# A nanobody interface with a Massilia PEP-CTERM protein

The starting design is a nanobody (VHH) that uses all three CDRs to sit against loops and strands of a PEP-CTERM protein-sorting domain-containing protein from Massilia. Every structure and every gain or loss described here is computed, not measured.

Target sequence, possibly a single domain: MKSNNALPKPALLATLLLSVVMPAHAEITVFTNEASFLSAVQAAGTDRFDDLPTSELEAQLSRTAGAYGYRINAGPGDGGFFPVMNNGDVYLAPTLASDVVSFSAFSLGVFGFGGSFFATDAYGSYVSGRTIELTAMDGSGSTSYTLEGSSPTSFLGFLSTNPLTEVSLRTIGEQGNVYWATANDVVLAVPEPSAYAMFLVGAGIAACSVRRRRRVPYTSAK

Starting nanobody: QVQLQESGGGLVQAGGSLRLSCAASGSSLSTSIVGWYRQAPGKQRELLASISFNGYTNYADSVKDRFTISRDNAKNTVYLQINSLKPEDTAVYYCNSELYILGKSALQYWGQGTQVTVSS

Predicted structure:
């Protein structure tokens, strides 16, 4: 019994391959190692916050990191920011513990975002064992990462195949243990050309082997 | 000026239920940790339930499974549903709001309280 009548070899093989090939999808890669992040990007610029006074600031700050401009907002309470000096370093934290810190309005098309993100108490001192969440967004989706017990020397980075539109930083900790989501040494960058090639290979492998999706186009994604 | 106003108390028979409300003006409760307390005559004020700005709730063991705290941000109001009431639940019930500000002690605000009386 040969019931392959629906499979003329040349045309139907192309159809079967099409059903496995998913369209390219924007991908946000997470880095917890700074050296790995920096080797995947180029033209990195860092905002160290050292110019900020240790006084209450507005709920929207215009910032630079090397050649990149960007904006930092605290909301929805709009309580502003209160930079804290600790051991000669300036950290950025929202004035209200309940406010989410958002990084956005990147001036030159930013694909890489990183820095040190950690929890502090009401006096700007590092607090271990607390949970904060970062969410990176581009034009096609988002990726969240939860940091448990990160320190002022820890690193988290995101590298997207599309320009980033926003990164948010918030507490998600337990009731009764109030802490502030705190940022330092924000790094903005674009992909290293070889990293871009690696993203295309990775997306292709995922689409062919493990990715389950419906449709969606290809010609320019890459 | 932040003000908290409790309502929904009153006289109720044992086994009955009440829904207490804590309405705020002058600030948003969504940015605060809100707690319900009660104080019977001659006793210390005790925490019954709280709800954080991240939505986590907590309950004292004595009222677990009978009381439920919830928040309606559109009405800037926190509720305490108190079920299966007993005479020993008779007390003045207070709402408390704590706002956590970097560099300062938390700002606390208290309502005036609402009387709950449970008759046998």
């Amino acid at each position: 019994m040969k019931s392959n009548n629906a499979l003329p070899k040349p045309a139907l093989l192309a159809t079967l391959l099409l059903s496995v090939v998913m369209p390219a999808h924007a991908e946000i890669t997470v880095f917890t190692n700074e050296a790995s992040f920096l080797s995947a990007v180029q033209a990195a610029g860092t905002d160290r916050f050292d110019d900020l006074p240790t006084s209450e600031l507005e709920a929207q700050l215009s910032r630079t990191a090397g050649a990149y401009g960007y904006r930092i907002n605290a909301g929805p309470g709009d309580g502003g920011f209160f930079p804290v000096m600790n051991n000669g370093d300036v950290y950025l934290a929202p004035t209200l513990a309940s406010d989410v810190v958002s990084f956005s309005a990147f001036s030159l098309g930013v694909f890489g975002f990183g820095g040190s993100f950690f929890a502090t108490d009401a006096y700007g001192s590092y607090v271990s064992g607390r949970t904060i969440e970062l969410t990176a967004m581009d034009g096609s989706g988002s990726t969240s990462y939860t940091l448990e017990g990160s320190s002022p020397t820890s690193f988290l980075g995101f590298l997207s195949t599309n320009p980033l539109t926003e990164v948010s930083l918030r507490t998600i900790g337990e009731q009764g243990n109030v802490y502030w989501a705190t940022a330092n040494d924000v790094v903005l960058a674009v992909p290293e050309p070889s990293a871009y090639a690696m993203f295309l290979v990775g997306a292709g492998i995922a689409a062919c082997s493990v990715r389950r999706r419906r449709r969606v186009p290809y010609t320019s994604a890459k | 000026q932040v003000q908290l106003q409790e309502s929904g108390g009153g006289l109720v028979q044992a086994g009955g239920s009440l829904r207490l409300s804590c309405a705020a003006s002058g600030s948003s409760l969504s940015t605060s940790i809100v707690g319900w307390y009660r104080q019977a005559p001659g006793k210390q004020r005790e925490l019954l339930a709280s709800i954080s700005f991240n939505g986590y709730t907590n309950y004292a063991d004595s009222v677990k499974d009978r009381f439920t705290i919830s928040r309606d941000n559109a009405k800037n109001t926190v509720y305490l549903q108190i079920n299966s009431l007993k005479p020993e639940d008779t007390a003045v019930y207070y709402c408390n709001s704590e706002l956590y500000i970097l560099g300062k002690s938390a700002l606390q605000y208290w309502g005036q309280g609402t009387q709950v009386t449970v008759s046998s």

Numbering runs sequentially along each chain, without an antibody scheme. In CDR1, Thr31 makes a backbone hydrogen bond to target Ser98. In CDR2, Phe53 rests on target Ala97, Ser98 and Val178, while Ser50, Asn54, Tyr56 and Asn58 line the target's Thr171 to Gln175 stretch. CDR3 pairs its backbone with target Thr95, Ala97 and Ala122, setting its Leu102 against target Phe82 and Trp180.

## CDR2 and the target loops

The first variant changes Tyr56 to Trp, and predicted affinity increases. Tyrosine hydrogen-bonds to the backbone of target Ile172 and lies along Gly173, Glu174 and Gln175. Tryptophan bonds to the Gly173 backbone and covers Gly173 and Glu174. Its broad indole may suit the flat backbone that a glycine leaves exposed. This becomes the working design.

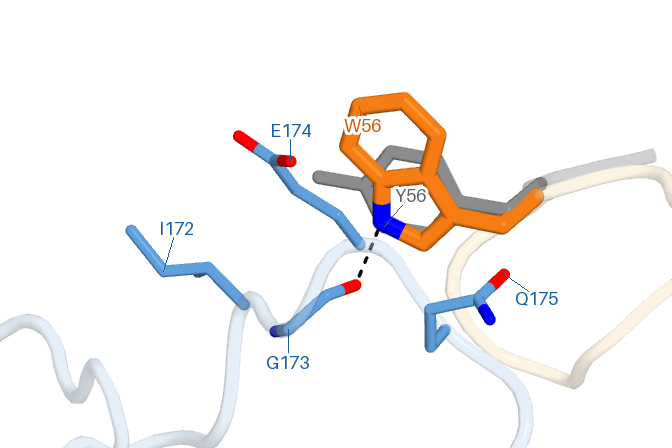
Tyr56 to Trp, with the old side chain in gray, the new one in orange and target Ile172 through Gln175 in blue. Throughout, dashed lines are the polar contacts of just the one model drawn; the text follows the consensus of the predictions, so the two can differ.

With Phe53 to Ser, predicted affinity decreases sharply. The phenyl ring covers target Ala97 and Ser98, whereas the serine variant cannot be placed reliably on the target. Losing that nonpolar cover is a plausible cause, and Phe53 stays.

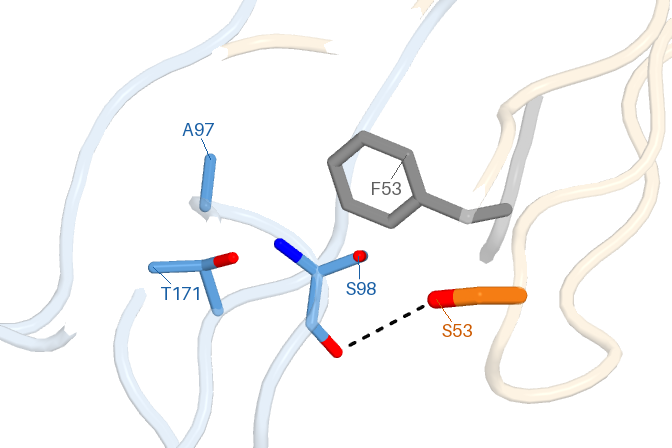
Phe53 to Ser, beside target Ala97, Ser98 and Thr171.

Changing Phe53 to Leu also brings a large decrease in predicted affinity. Again no dependable binding mode emerges, so there are no new contacts to compare. Hydrophobicity alone seems insufficient over target Ala97 and Ser98, where the ring's shape may matter. The mutation is dropped.

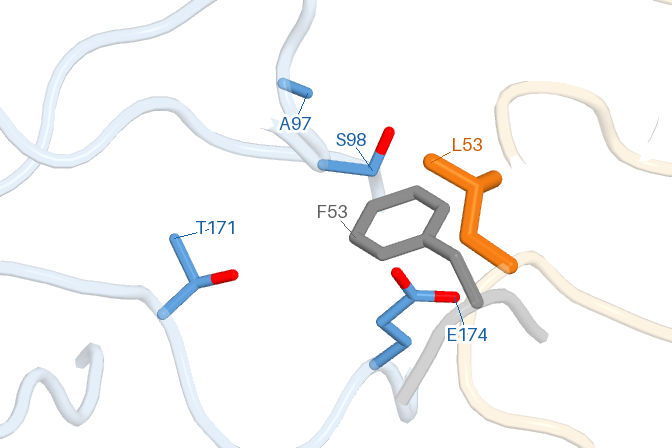
Phe53 to Leu, with target Ala97, Ser98, Thr171 and Glu174.

## CDR1, CDR3 and the nonpolar patch

The next variant combines Thr31 to Leu, Thr57 to Leu and Tyr100 to Phe, and predicted affinity increases. Leu31 keeps the backbone bond to target Ser98 and adds packing against Gly77 and Ser98. Binder position 57 has no lasting target contact before or after. Phe100, like tyrosine, pairs with the backbone of target Ala97 and touches Val178 and Trp180, so the hydroxyl looks dispensable. Leu31 shows the clearest structural gain, but no single mutation can take the credit. All three enter the working design.

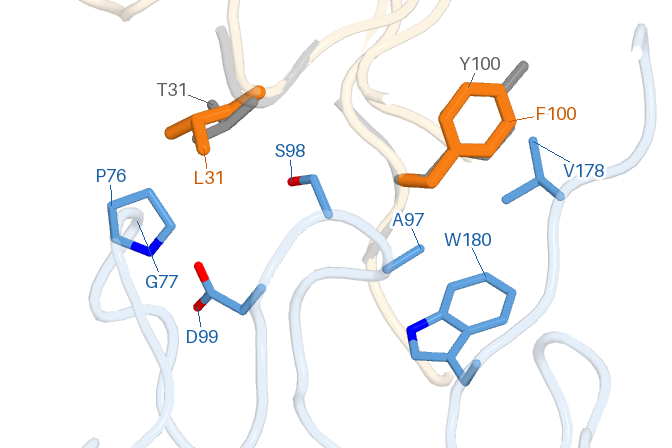
Tyr100 to Phe and Thr31 to Leu, among target Gly77, Ala97, Ser98, Val178 and Trp180.

When Phe100 to Leu, Leu102 to Met and Lys104 to Ile come together, predicted affinity decreases steeply. Leu100 and Met102 preserve the earlier contacts and add packing on target Ala97 and Val84, respectively. Ile104 makes a backbone hydrogen bond to target Tyr123, but lysine's salt bridge with target Glu56 disappears. The lost charge pair, the missing ring or methionine's flexibility could each contribute. None of these mutations is kept.

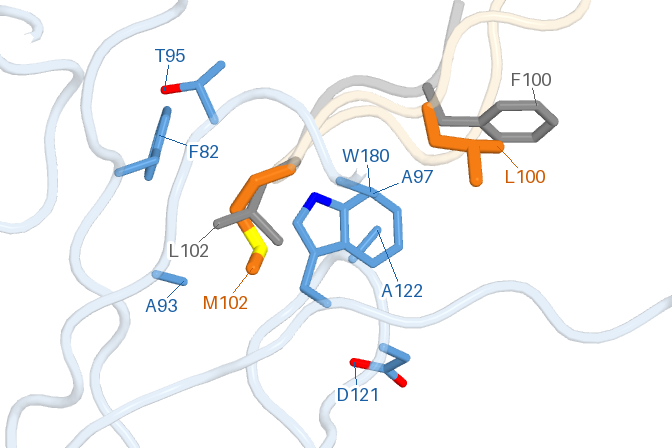
Leu102 to Met and Phe100 to Leu, near target Phe82, Thr95, Ala97, Ala122 and Trp180.

Mutating Gly103 to Phe increases predicted affinity. Glycine offers only backbone pairing with target Ala122. Phenylalanine retains that and lays its ring against target Phe82, Val84 and Tyr123, probably burying nonpolar surface that glycine leaves open. Phe103 joins the working design.

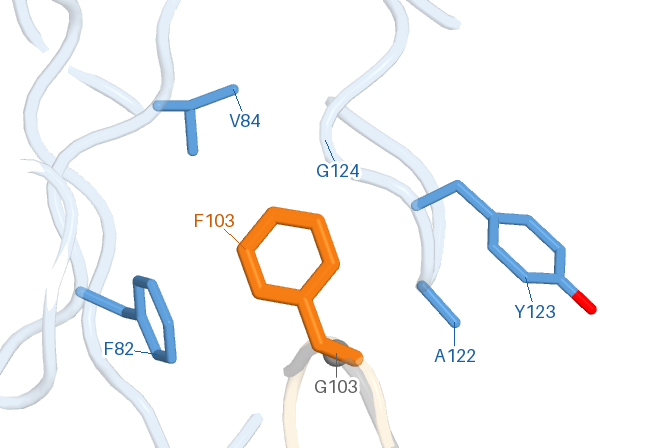
Gly103 to Phe, with target Phe82, Val84, Ala122 and Tyr123.

## CDR2 with its neighbouring CDRs

Taking Trp56 back to Tyr decreases predicted affinity. In the working design, tryptophan now bonds to the backbones of target Ile172 and Gly173 and spans Gly173 to Gln175. Tyrosine only touches Gly173 and Gln175, and binder Asn58 loses its bond to the target Gln175 backbone. This agrees with the first variant, and Trp56 remains.

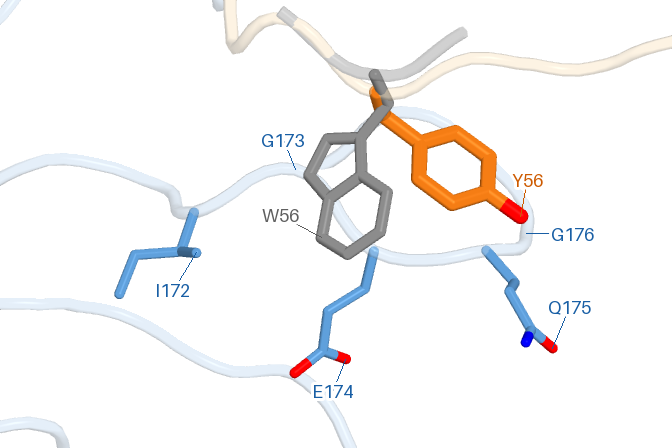
Trp56 to Tyr, along target Ile172 through Gly176.

For Leu31 to Gly, Trp56 to Tyr and Phe103 to Gly together, the decrease in predicted affinity is large. Both glycines keep their backbone bonds, but the packing on target Gly77, Ser98, Phe82, Val84 and Tyr123 from those positions is gone. Tyr56 touches target Glu174 and Gln175 without hydrogen bonding, while binder Asn54 and Asn58 lose contacts with target Ile172 and Gln175. The drop exceeds that from Tyr56 alone, suggesting that one or both glycines add to the cost. The working design stands.

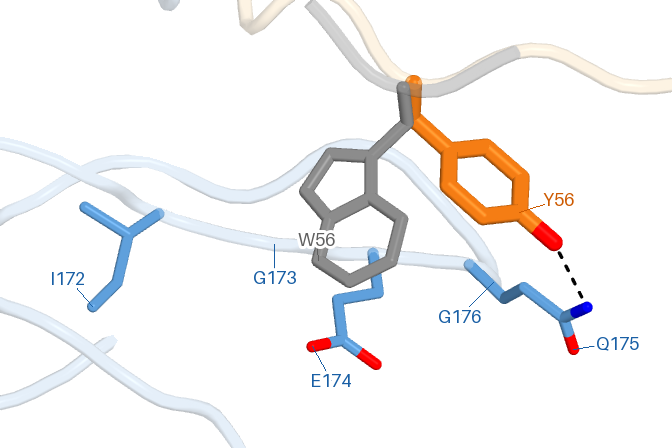
The Trp56 to Tyr mutation of this variant, beside target Ile172 through Gly176.

A variant with Leu31 to Gly, Phe53 to Tyr and Leu99 to Tyr shows decreased predicted affinity. Gly31 again gives up packing on target Gly77 and Ser98. Tyr53 stays on target Ala97 and Ser98 but misses Val178, and Tyr99 does not maintain leucine's contact with target Leu96. Each site sheds some packing, so the cause cannot be narrowed down, and all three are set aside.

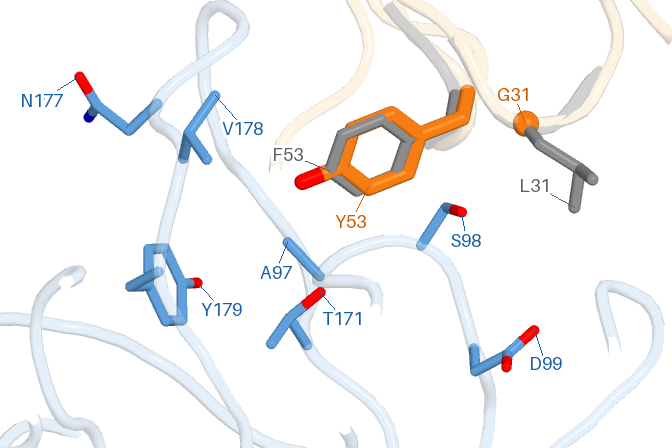
Phe53 to Tyr and Leu31 to Gly, around target Ala97, Ser98, Thr171 and Val178.

Combining Phe53 to Asn, Leu99 to Thr and Leu102 to Ile decreases predicted affinity greatly. Asn53 reaches only target Ser98, and Thr99 just grazes target Leu96, although binder Ile101 now leans on that residue. Ile102 keeps leucine's partners. Binder Trp56, though unmutated, loses its hydrogen bonds to the target loop and its packing on Gly173, which suggests the disturbance spreads. The variant is discarded.

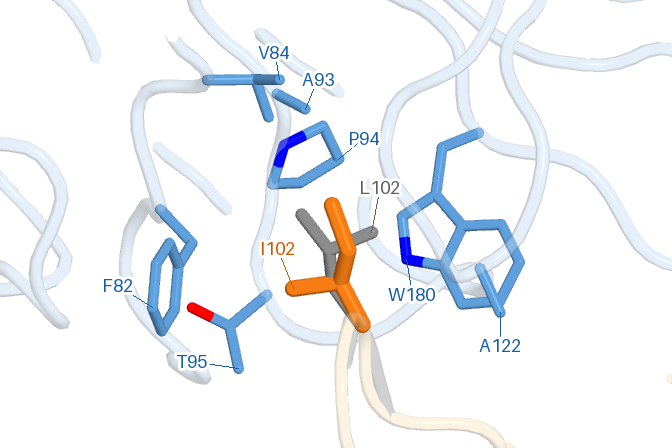
Leu102 to Ile, among target Phe82, Val84, Thr95, Ala122 and Trp180.

With Phe53 to Asn alone, predicted affinity decreases. Asparagine keeps target Ser98 but leaves Ala97 and Val178, nonpolar partners that probably suit a phenyl ring better than an amide. Binder Asn54 also shifts a hydrogen bond from the backbone of target Thr171 to that of Ile172. The milder drop implies that the previous variant's CDR3 mutations contribute to its loss. Phe53 is retained.

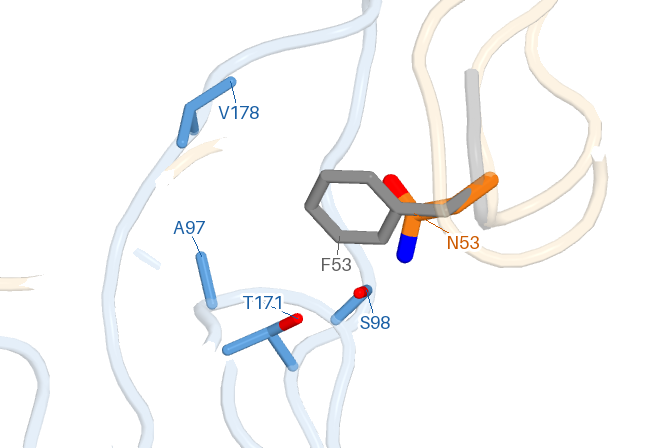
Phe53 to Asn, with target Ala97, Ser98, Thr171 and Val178.

Next come Phe53 to Met, Asn58 to Tyr and Leu102 to Tyr, and predicted affinity decreases sharply. Met53 keeps the ring's partners, while Tyr58 gives up the bond to target Gln175 and finds no stable replacement. Tyr102 adds contacts with target Val84, Ala93, Thr120 and Gly124, including a hydrogen bond to Thr120. Binder Asn54 and Trp56 gain packing too, so the contacts do not readily explain a loss this large. Nothing is carried forward.

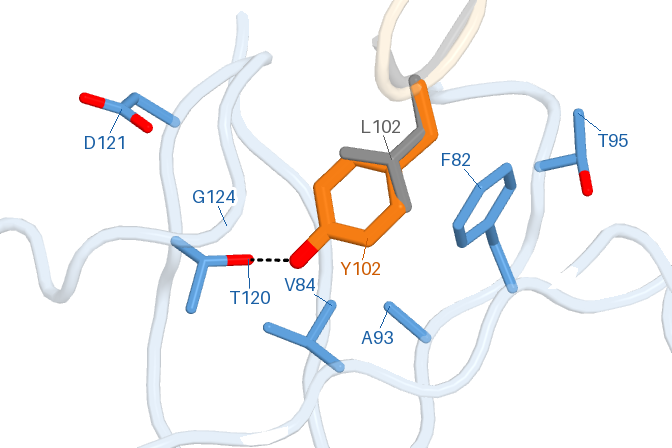
Leu102 to Tyr, with target Phe82, Val84, Ala93, Thr95, Thr120 and Gly124.

Switching Trp56 to Arg produces a large decrease in predicted affinity. The nanobody is modelled in a different pose, with Arg56 bonding to the backbones of target Leu38, Ser39 and Val41 and touching Glu192. A flexible, charged side chain is apparently a poor substitute for the indole on the target's Ile172 to Gln175 loop. Trp56 stays.

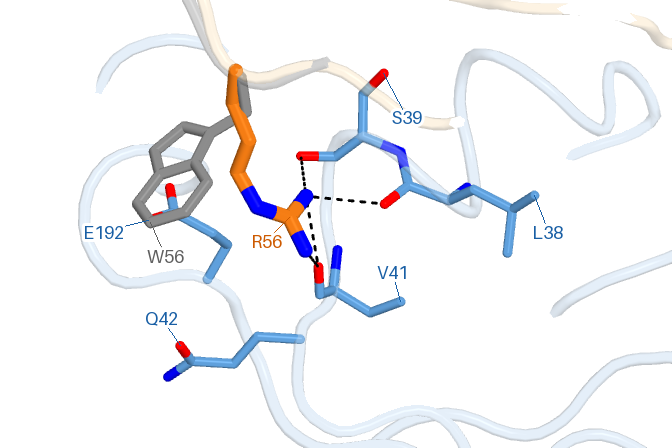
Trp56 to Arg, with the old binder laid onto the new pose near target Leu38, Ser39, Val41 and Glu192.

On changing Asn58 to Pro, predicted affinity decreases strongly. Proline has no hydrogen-bond donor to replace the link to the target Gln175 backbone, and it makes no persistent contact. Binder Asn54 and Trp56 also lose bonds to the backbones of target Thr171 and Ile172, perhaps because proline's constrained backbone distorts CDR2. The working design keeps Asn58.

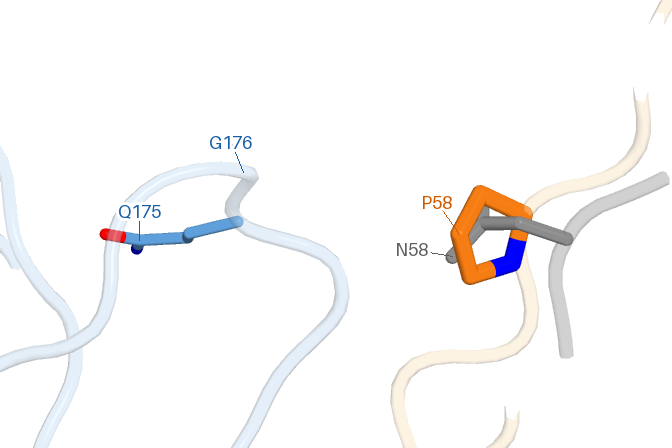
Asn58 to Pro, beside target Gln175 and Gly176.

## The whole interface

The best design overall carries Thr31 to Leu, Tyr56 to Trp, Thr57 to Leu, Tyr100 to Phe and Gly103 to Phe. Its predicted affinity is far above that of the start, and its interface is modelled with confidence.

Final nanobody: QVQLQESGGGLVQAGGSLRLSCAASGSSLSLSIVGWYRQAPGKQRELLASISFNGWLNYADSVKDRFTISRDNAKNTVYLQINSLKPEDTAVYYCNSELFILFKSALQYWGQGTQVTVSS

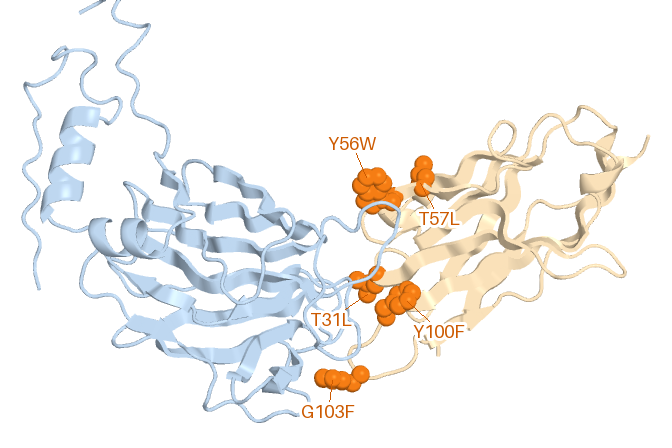
The final complex, with the target in pale blue, the binder in pale orange and side chains that differ from the start as orange spheres.

The predictions favor a CDR3 that pairs with the backbone of target Thr95, Ala97 and Ala122 while covering the nearby nonpolar surface. That means Phe100 on target Val178 and Trp180, Leu102 on target Phe82 and Trp180, and Phe103 on target Phe82, Val84 and Tyr123. Leu99 on target Leu96, Lys104 opposite target Glu56 and CDR1's Leu31 on target Gly77 and Ser98 complete the arrangement. Of these, only Phe103 is tested in isolation.

In CDR2, they favor a phenyl ring at 53, an indole at 56 that both packs and hydrogen-bonds, and small polar amides at 54 and 58 that reach the target backbone. They argue against small, polar or aliphatic replacements for Phe53, tyrosine or arginine at 56, proline at 58 and glycine at 103. Extra contacts are no guarantee of higher predicted affinity, particularly when the same variant gives up a salt bridge or a bond to the target backbone.